The target was ribosomal RNA small subunit methyltransferase G from Pseudomonadota.

Target sequence: MGENLNLSKSEKALLKKGVIALGLSHSNEEIEQQSKYLELLLEANKNINLTGITQPKEAVIKHTLDSLSASKAIEGSKIIDIGSGGGTPGIPLAIANPDKHFYLIDSVLKKTNFLDEATKALGLKNTTVICQRGERINNISADTVVSRAFGSLNYLIDASKKMVTKNGLFLAMKGKIKHEEINELMKDFSVLQIQEIKVPYLEATRHFVFIKRK

Starting nanobody, numbered sequentially along the chain: QLQLQESGPGLVKPSETLSLTCTVSGGSINTPYTNWGWIRQPPGKGLEWIGHIIYGGYTNYNPSLENRVTISVDTSKNQFSLKLSSVTAADTAVYYCARLRYSVRRGLYLDYRGQGTLVTVSS

Structure prediction before any mutation:
Amino acid sequence: MGENLNLSKSEKALLKKGVIALGLSHSNEEIEQQSKYLELLLEANKNINLTGITQPKEAVIKHTLDSLSASKAIEGSKIIDIGSGGGTPGIPLAIANPDKHFYLIDSVLKKTNFLDEATKALGLKNTTVICQRGERINNISADTVVSRAFGSLNYLIDASKKMVTKNGLFLAMKGKIKHEEINELMKDFSVLQIQEIKVPYLEATRHFVFIKRK
Amino acid sequence: QLQLQESGPGLVKPSETLSLTCTVSGGSINTPYTNWGWIRQPPGKGLEWIGHIIYGGYTNYNPSLENRVTISVDTSKNQFSLKLSSVTAADTAVYYCARLRYSVRRGLYLDYRGQGTLVTVSS
Repeated sequence: MGENLNLSKSEKALLKKGVIALGLSHSNEEIEQQSKYLELLLEANKNINLTGITQPKEAVIKHTLDSLSASKAIEGSKIIDIGSGGGTPGIPLAIANPDKHFYLIDSVLKKTNFLDEATKALGLKNTTVICQRGERINNISADTVVSRAFGSLNYLIDASKKMVTKNGLFLAMKGKIKHEEINELMKDFSVLQIQEIKVPYLEATRHFVFIKRK
Repeated sequence: QLQLQESGPGLVKPSETLSLTCTVSGGSINTPYTNWGWIRQPPGKGLEWIGHIIYGGYTNYNPSLENRVTISVDTSKNQFSLKLSSVTAADTAVYYCARLRYSVRRGLYLDYRGQGTLVTVSS
């Protein structure tokens, strides 16, 4: 049954406090954009399976604040969100970083149709939506690729390496870290750091894995 | 507070293996996601990263040295070690053990460092 999917005043307050807890600042307009993004996502999710999260408070924490936790970790001016899906982490990061350009990449047409509609509705001028498998894209050179829930580290690298500069960053946002996944990493790439991340109001452990070419 | 101390022979013959140990005190080496590593400074030159060990025993080595380098951890002694095989005079340097971190602004940098130990490779 469809509940009210608009963010309440208390949920917007949670978002504001969470942004501050991440060491970020948002204008009132940016807070409204983050709120509107979640409302668009949850509404579209009724007809397109974009997320298993249906409650606005949970979406503030597990989508928006979780995504924004990467804001200080992304490098450079051109950023790829590979396997963007419903737009996490790419859309929250694009709202927070208007001076950077975000390529929102997913191979599934219905997901990229949502990304196109959401970015247009938000008035974002710093995004490009691409419906294509990453390994088939030859005309992008980005400084960072970020992914959330995109599979293994090697899968991330294989899907995106052609689009990342020689000194570019592969940033994997992971829940739990399995040492086997680290040990299986392709020989031309190295893990520079694994960083434990505390997402505001989230009890589960999050990690960033920082990977670069050797 | 965390302290790191290098130990090992100061003189190594050419073609032999340089072996150093870093003893960690004031903290546990078995802290998850901690980067423990080695750097060196050859006479008259800048600092050179040798490698580090992180999560689950994953090692990351300087490509110029990777065929000769092994870094390992002994959690029972709260120590980590460096072995550099087939040394030549070019391996003469002050060797430092360190805790390393990565940040976007600074790149790979030293969080804590030992005082250093001179290792001379000579007949």

All structures and binding outcomes described here were computed, not measured.

The first mutant was Asn35→Pro/Tyr58→Ile. In the binder's CDR1, Asn35 had hydrogen-bonded to the backbone of target Leu192, while Tyr58 in CDR2 lay against target Ile182 and Val191. Predictions placed the pair far below the starting nanobody, which remained the working design. No reliable pose emerged. Proline cannot replace the amide's hydrogen bond and may have distorted the strand, though the missing ring at 58 could also have mattered.

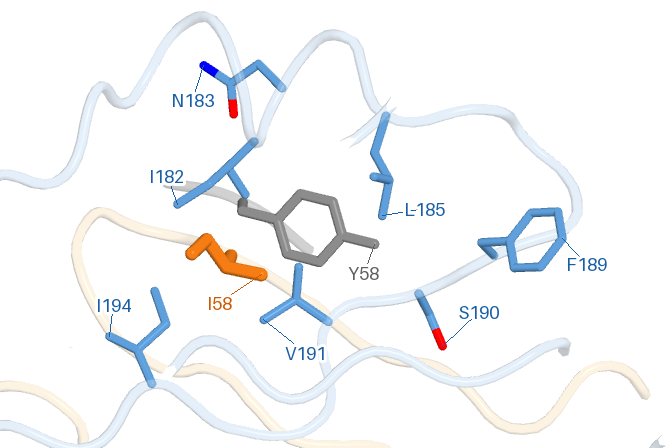
Tyr58→Ile near target Ile182 and Val191, with the old side chain gray, the new one orange and target residues blue. Only one of the repeated predictions is pictured each time, with dashes for its possible hydrogen bonds; some don't hold up in repeat predictions, and the text doesn't count them.

Tyr33→Gln/Tyr55→Thr replaced rings that both touched target Ile177 and Ile194. Tyr33 in CDR1 had also hydrogen-bonded to target His207, while Tyr55 in CDR2 bonded to the Ile177 backbone and met target His179 and Ile182. The mutant's predicted affinity fell sharply, and its placement was uncertain. Smaller polar side chains probably covered this isoleucine-rich surface poorly.

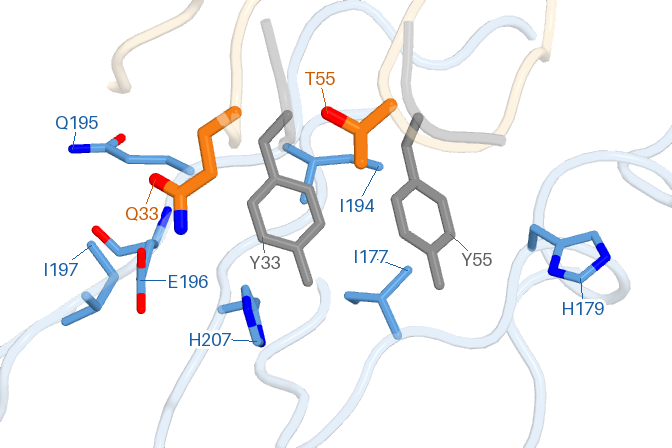
Tyr33→Gln/Tyr55→Thr laid onto the earlier pose, beside target Ile177, His179, Ile194 and His207.

Asn35→Gln/Tyr58→His/Tyr102→His/Val104→Phe revisited positions 35 and 58 and extended into CDR3. There, Tyr102 had rested on target Leu192, Gln193 and Phe210, hydrogen-bonding to Glu75 and Lys212 and, through its backbone, to Gln193. Val104 had touched target Ala73 and Glu75. With these edits, the nanobody became a far weaker binder in the prediction. No dependable contacts could be read, but histidine may have offered too little hydrophobic surface in place of the tyrosines.

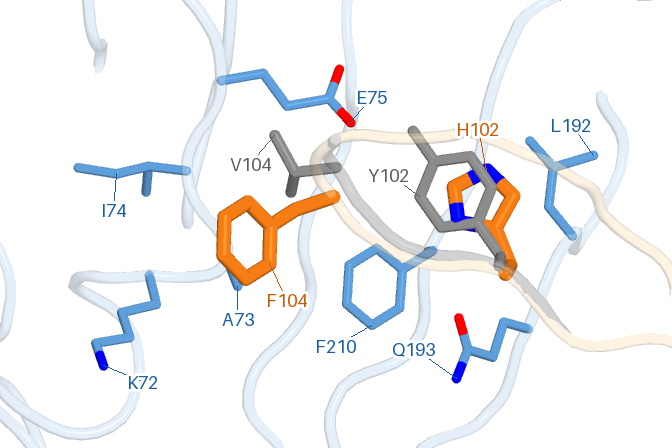
Tyr102→His/Val104→Phe with target Ala73, Glu75, Leu192 and Phe210.

Gly56→Arg/Tyr102→Asn changed the same CDR3 tyrosine and a CDR2 glycine that only grazed target His179 and Asn183. Modelling put the mutant far below the working design, without a trustworthy pose. Asparagine was probably too small and polar to cover target Leu192 and Phe210, and arginine may have strained a turn suited to glycine.

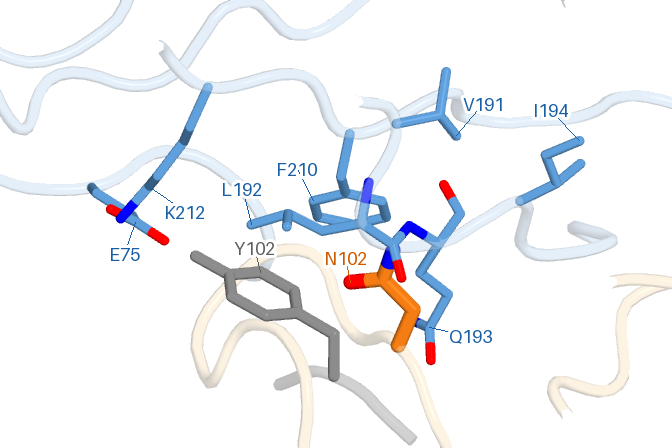
Tyr102→Asn overlaid on the earlier pose, near target Glu75, Leu192, Phe210 and Lys212.

Ile54→Leu/Asn60→Trp lay within CDR2, where Ile54 had contacted target Val191 and Ile194, and Asn60 had skimmed target Ser190, Val191, Leu192 and Lys214. Computed affinity dropped steeply, and no bound position could be assigned with confidence. Crowding by the bulky tryptophan was a plausible cause, although that edit was never tested alone.

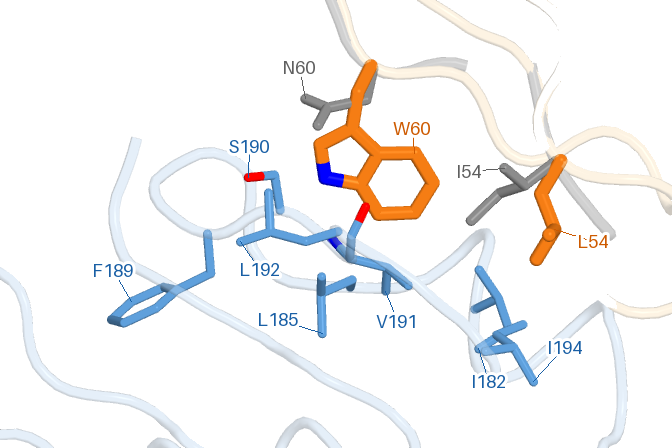
Ile54→Leu/Asn60→Trp laid onto the earlier pose, along target Ser190, Val191, Leu192 and Ile194.

Asn35→Lys/Arg101→Gln altered the amide bonded to the target's Leu192 backbone and a CDR3 arginine that brushed target Gln193. Once both edits were in, the nanobody was predicted to bind much more weakly. The pose was unresolved, but a long, charged lysine may have fitted badly where a short, neutral side chain had met the target strand.

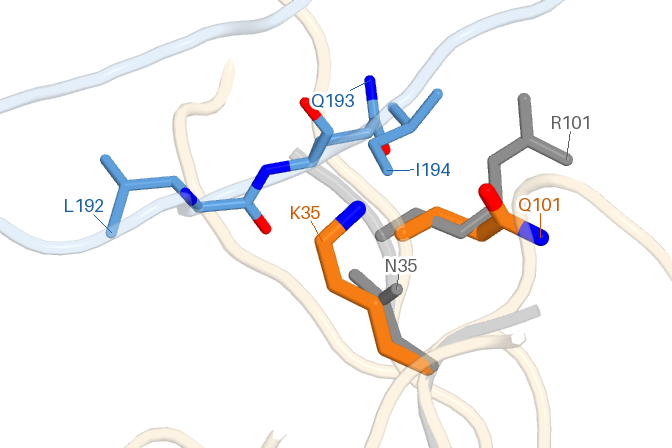
Asn35→Lys/Arg101→Gln superimposed on the earlier pose, with target Leu192, Gln193 and Ile194.

Asn35→Phe/Gly56→Phe/Asn60→Gln/Tyr102→Arg combined changes at the lightly engaged positions 56 and 60 with replacement of Asn35 and Tyr102, both partners of target Leu192. The calculation ranked it far beneath the working design and gave no credible complex. Phenylalanine at 35 could not supply a side-chain hydrogen bond, and arginine at 102 would have brought positive charge near target Lys212. Either might have contributed.

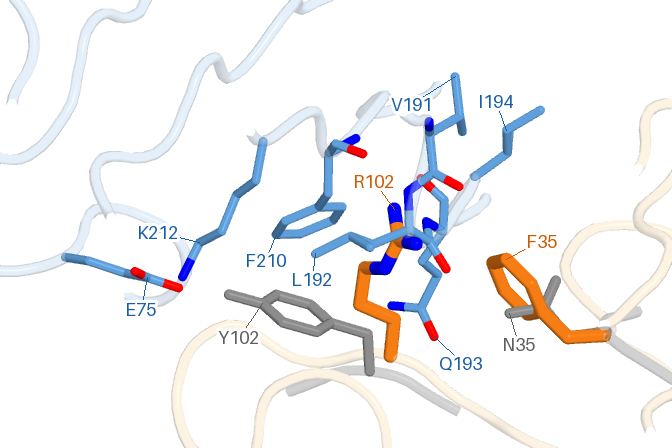
Asn35→Phe/Tyr102→Arg laid onto the earlier pose, near target Glu75, Leu192, Phe210 and Lys212.

Ile54→Met/Arg101→Lys exchanged the residue lying on target Val191 and Ile194 and the one at the fringe of target Gln193. Predicted affinity was roughly maintained, and the edits were not carried forward. Met54 kept Val191 but lost Ile194, while Lys101 stayed as peripheral as the arginine. Preserving hydrophobic character at 54 and charge at 101 apparently made the pair tolerable.

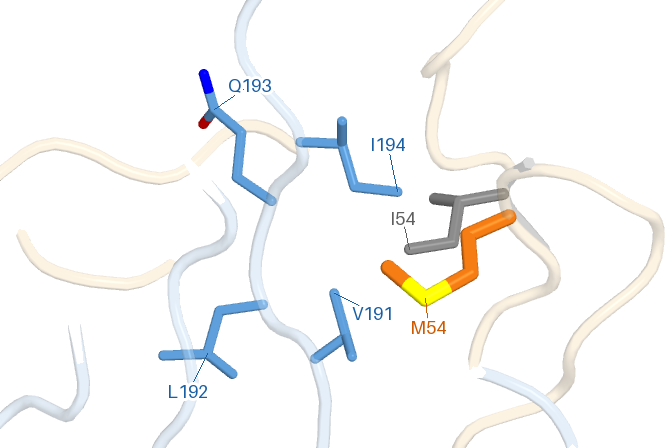
Ile54→Met beside target Val191 and Ile194.

Thr31→Ala/Tyr33→Phe/Thr34→Ile/Tyr102→Phe replaced CDR1 threonines that had no lasting target contact, and removed the hydroxyls of Tyr33, bonded to target His207, and Tyr102, bonded to target Glu75 and Lys212. These edits made the nanobody a weaker binder in the model, with an uncertain pose. The lost hydroxyls offered one explanation, but the threonine edits could also have reshaped CDR1.

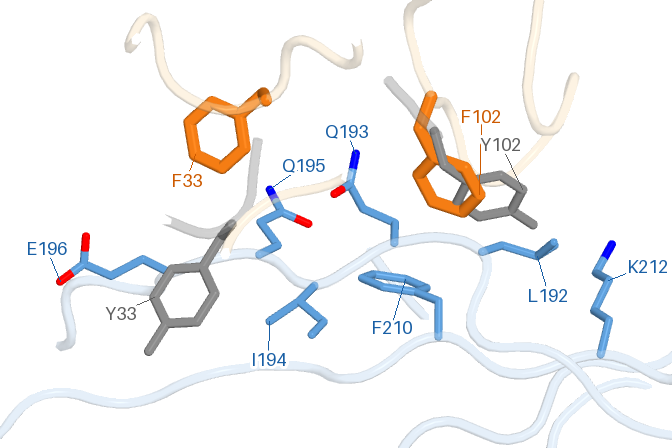
Tyr33→Phe/Tyr102→Phe with target Leu192, Ile194, Phe210 and Lys212.

Tyr55→Val/Tyr58→Leu put aliphatic side chains in place of the CDR2 rings that together spanned target Ile177, His179, Ile182, Val191 and Ile194. Predictions placed it below the working design. Its contacts could not be established, but the result suggested that hydrophobicity alone was insufficient and that the reach or flat face of at least one ring mattered.

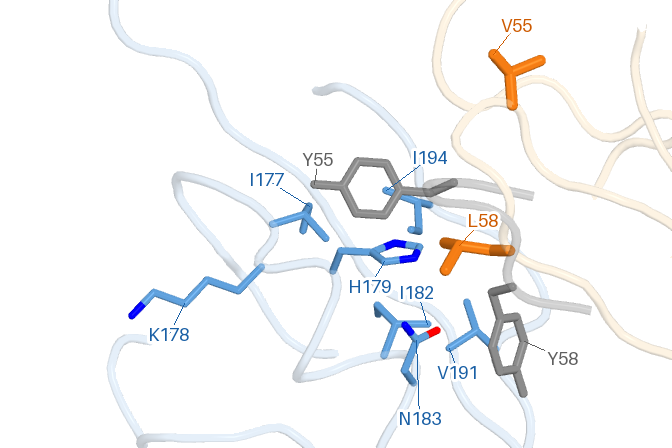
Tyr55→Val/Tyr58→Leu near target Ile177, His179, Ile182 and Val191.

Ile54→Leu/Val104→Pro changed the CDR2 contact with target Val191 and Ile194 and the CDR3 contact with target Ala73 and Glu75. The mutant's computed affinity increased, and it became the working design. Both new residues kept those partners, and binder Asn35 gained a hydrogen bond to target Gln193. Proline may have stiffened CDR3 in a useful shape, though its share could not be separated from leucine's. The tolerance of Leu54 here also pointed to Trp60 as the likelier problem in the earlier pairing.

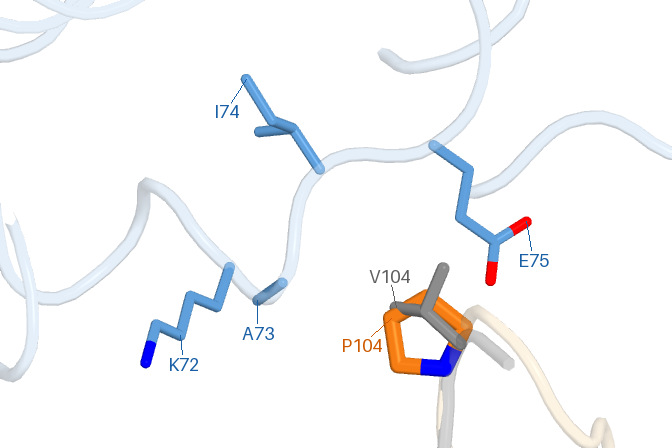
Val104→Pro beside target Ala73 and Glu75.

Leu54→Val/Arg101→Tyr shortened the side chain on target Val191 and Ile194 and replaced the arginine at the edge of target Gln193. With this pair, the nanobody became a tighter predicted binder, and both edits were kept. Val54 retained the same partners and Tyr101 hardly met Gln193, so their own contacts did not explain the gain. Elsewhere, binder Tyr58 reached target Ser190, Asn60 hydrogen-bonded to that serine, and Pro104 met target Phe210, while Asn35 lost its bond to the target's Leu192 backbone. The binder may have settled into a slightly different position.

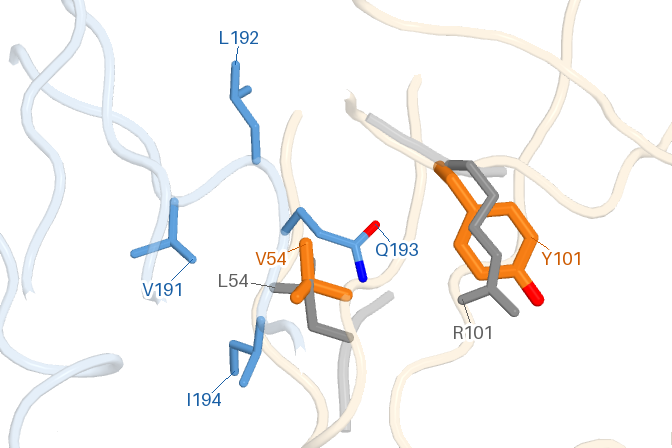
Leu54→Val/Arg101→Tyr with target Val191, Gln193 and Ile194.

Next came Tyr55→Phe/Gly57→Ser/Tyr102→Trp/Leu108→Phe. In the working design, Tyr55 by then lay only against target His179, and Gly57 and Leu108 had no persistent partners. Tyr102 still covered target Leu192, Gln193 and Phe210 and bonded to Glu75 and Lys212. Modelling placed the mutant above the working design, which it replaced.

Phe55 contacted target Ile177, His179 and Ile194, and both its backbone and Ser57 hydrogen-bonded to His179. Trp102 gave up the bonds to Glu75 and Lys212, but kept the tyrosine's packing and backbone bond and reached target Leu169. Phe108 only grazed target Leu192. Binder Tyr58 gained a bond to the backbone of target Val191, a residue that Val54 no longer touched. Broader hydrophobic coverage and the bonds to His179 probably outweighed the losses, though no single edit could be credited.

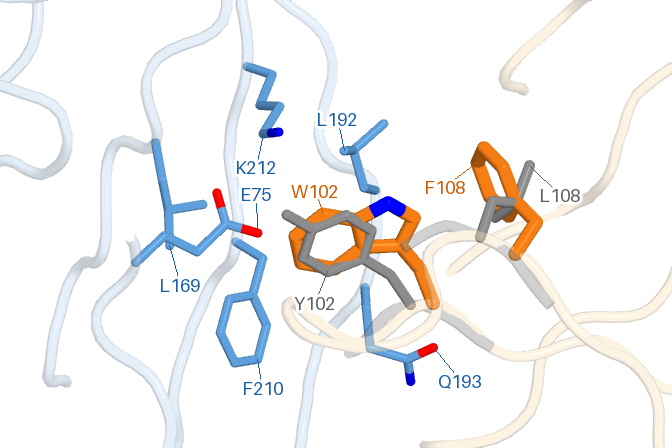
Tyr102→Trp/Leu108→Phe among target Leu169, Leu192, Phe210 and Lys212.

Tyr33→Trp/Asn35→Thr/Trp102→Tyr/Phe108→Met edited CDR1 and CDR3 together. Tyr33 had lain on target Ile194, Glu196 and His207, Asn35 had bonded to target Gln193, Trp102 had extended to target Leu169, and Phe108 had been marginal. Predicted affinity decreased greatly, leaving no reliable pose. Since tyrosine had served at 102 in earlier designs, an oversized ring at 33 or the shorter reach of threonine at 35 seemed likelier to explain so large a loss.

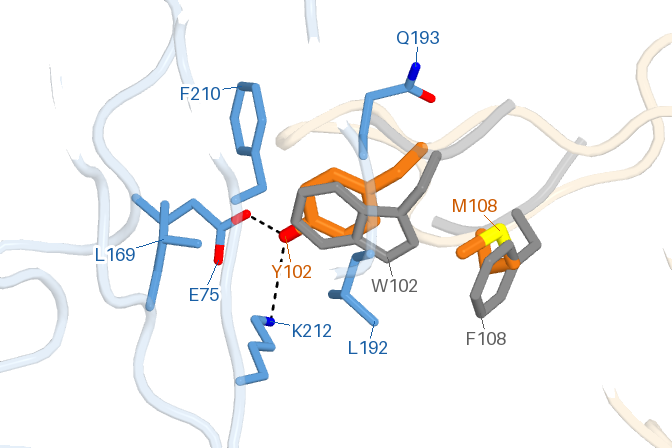
Trp102→Tyr/Phe108→Met near target Glu75, Leu169, Leu192 and Phe210.

Tyr33→Phe/Val54→Ala removed the hydroxyl bonded to target His207 and trimmed the side chain resting on target Ile194. Once these edits were introduced, the nanobody was expected to bind far more weakly, and the working design stood. Phe33 still met Ile194 and His207 and kept its backbone bond to target Gln193, but lost the His207 hydrogen bond and the Glu196 contact. Ala54 made no sustained contact. Binder Phe55 also left target Ile177, and both it and Ser57 lost their bonds to target His179, suggesting that these small deletions together loosened CDR2.

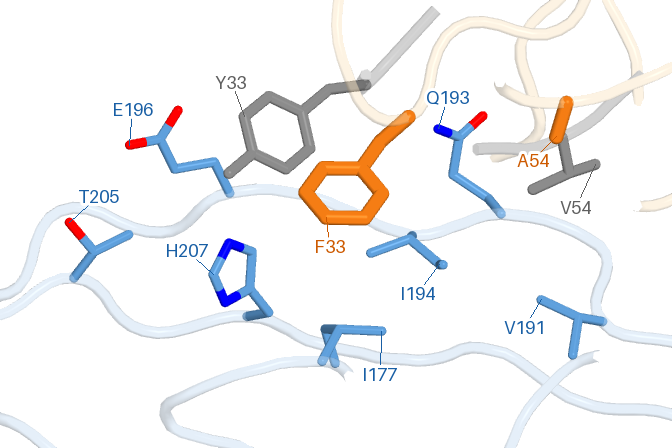
Tyr33→Phe/Val54→Ala with target Ile177, Ile194, Glu196 and His207.

The best design overall carried Ile54→Val/Tyr55→Phe/Gly57→Ser/Arg101→Tyr/Tyr102→Trp/Val104→Pro/Leu108→Phe. It was predicted to bind far better than the starting nanobody, with a confidently modelled interface.

Its sequence was: QLQLQESGPGLVKPSETLSLTCTVSGGSINTPYTNWGWIRQPPGKGLEWIGHIVFGSYTNYNPSLENRVTISVDTSKNQFSLKLSSVTAADTAVYYCARLYWSPRRGFYLDYRGQGTLVTVSS

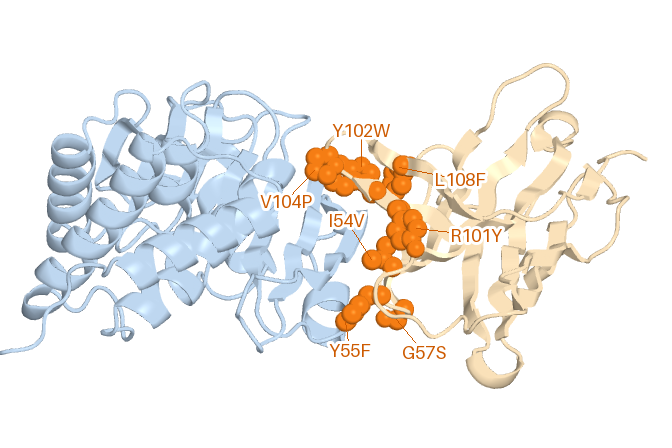
The whole final complex, with the target pale blue, the binder pale orange and side chains that differ from the start as orange spheres.

The predictions favored a binder that covered the target strand from Ser190 to Glu196 and its hydrophobic neighbors with aromatic rings, supported by short hydrogen-bonding side chains. In CDR1, that meant tyrosine at 33, bonding to target His207, and asparagine at 35, bonding to target Gln193. In CDR2, they favored a medium-sized hydrophobic residue at 54 against target Ile194, phenylalanine at 55 and serine at 57 around target His179, tyrosine at 58 over target Ile182 and Val191, and asparagine at 60 beside target Ser190. In CDR3, the preferred combination had tryptophan at 102 against target Leu169, Leu192 and Phe210, and proline at 104 by target Ala73 and Glu75. Binder positions 101 and 108 made little direct contact.

The predictions disfavored every mutant that replaced binder Tyr33, Asn35, Gly56 or Asn60, cut position 54 to alanine, or put aliphatic, charged or smaller polar side chains in place of the rings at 55, 58 or 102. Because those edits always came in combination, each is a reason for caution whose individual cost remains unknown.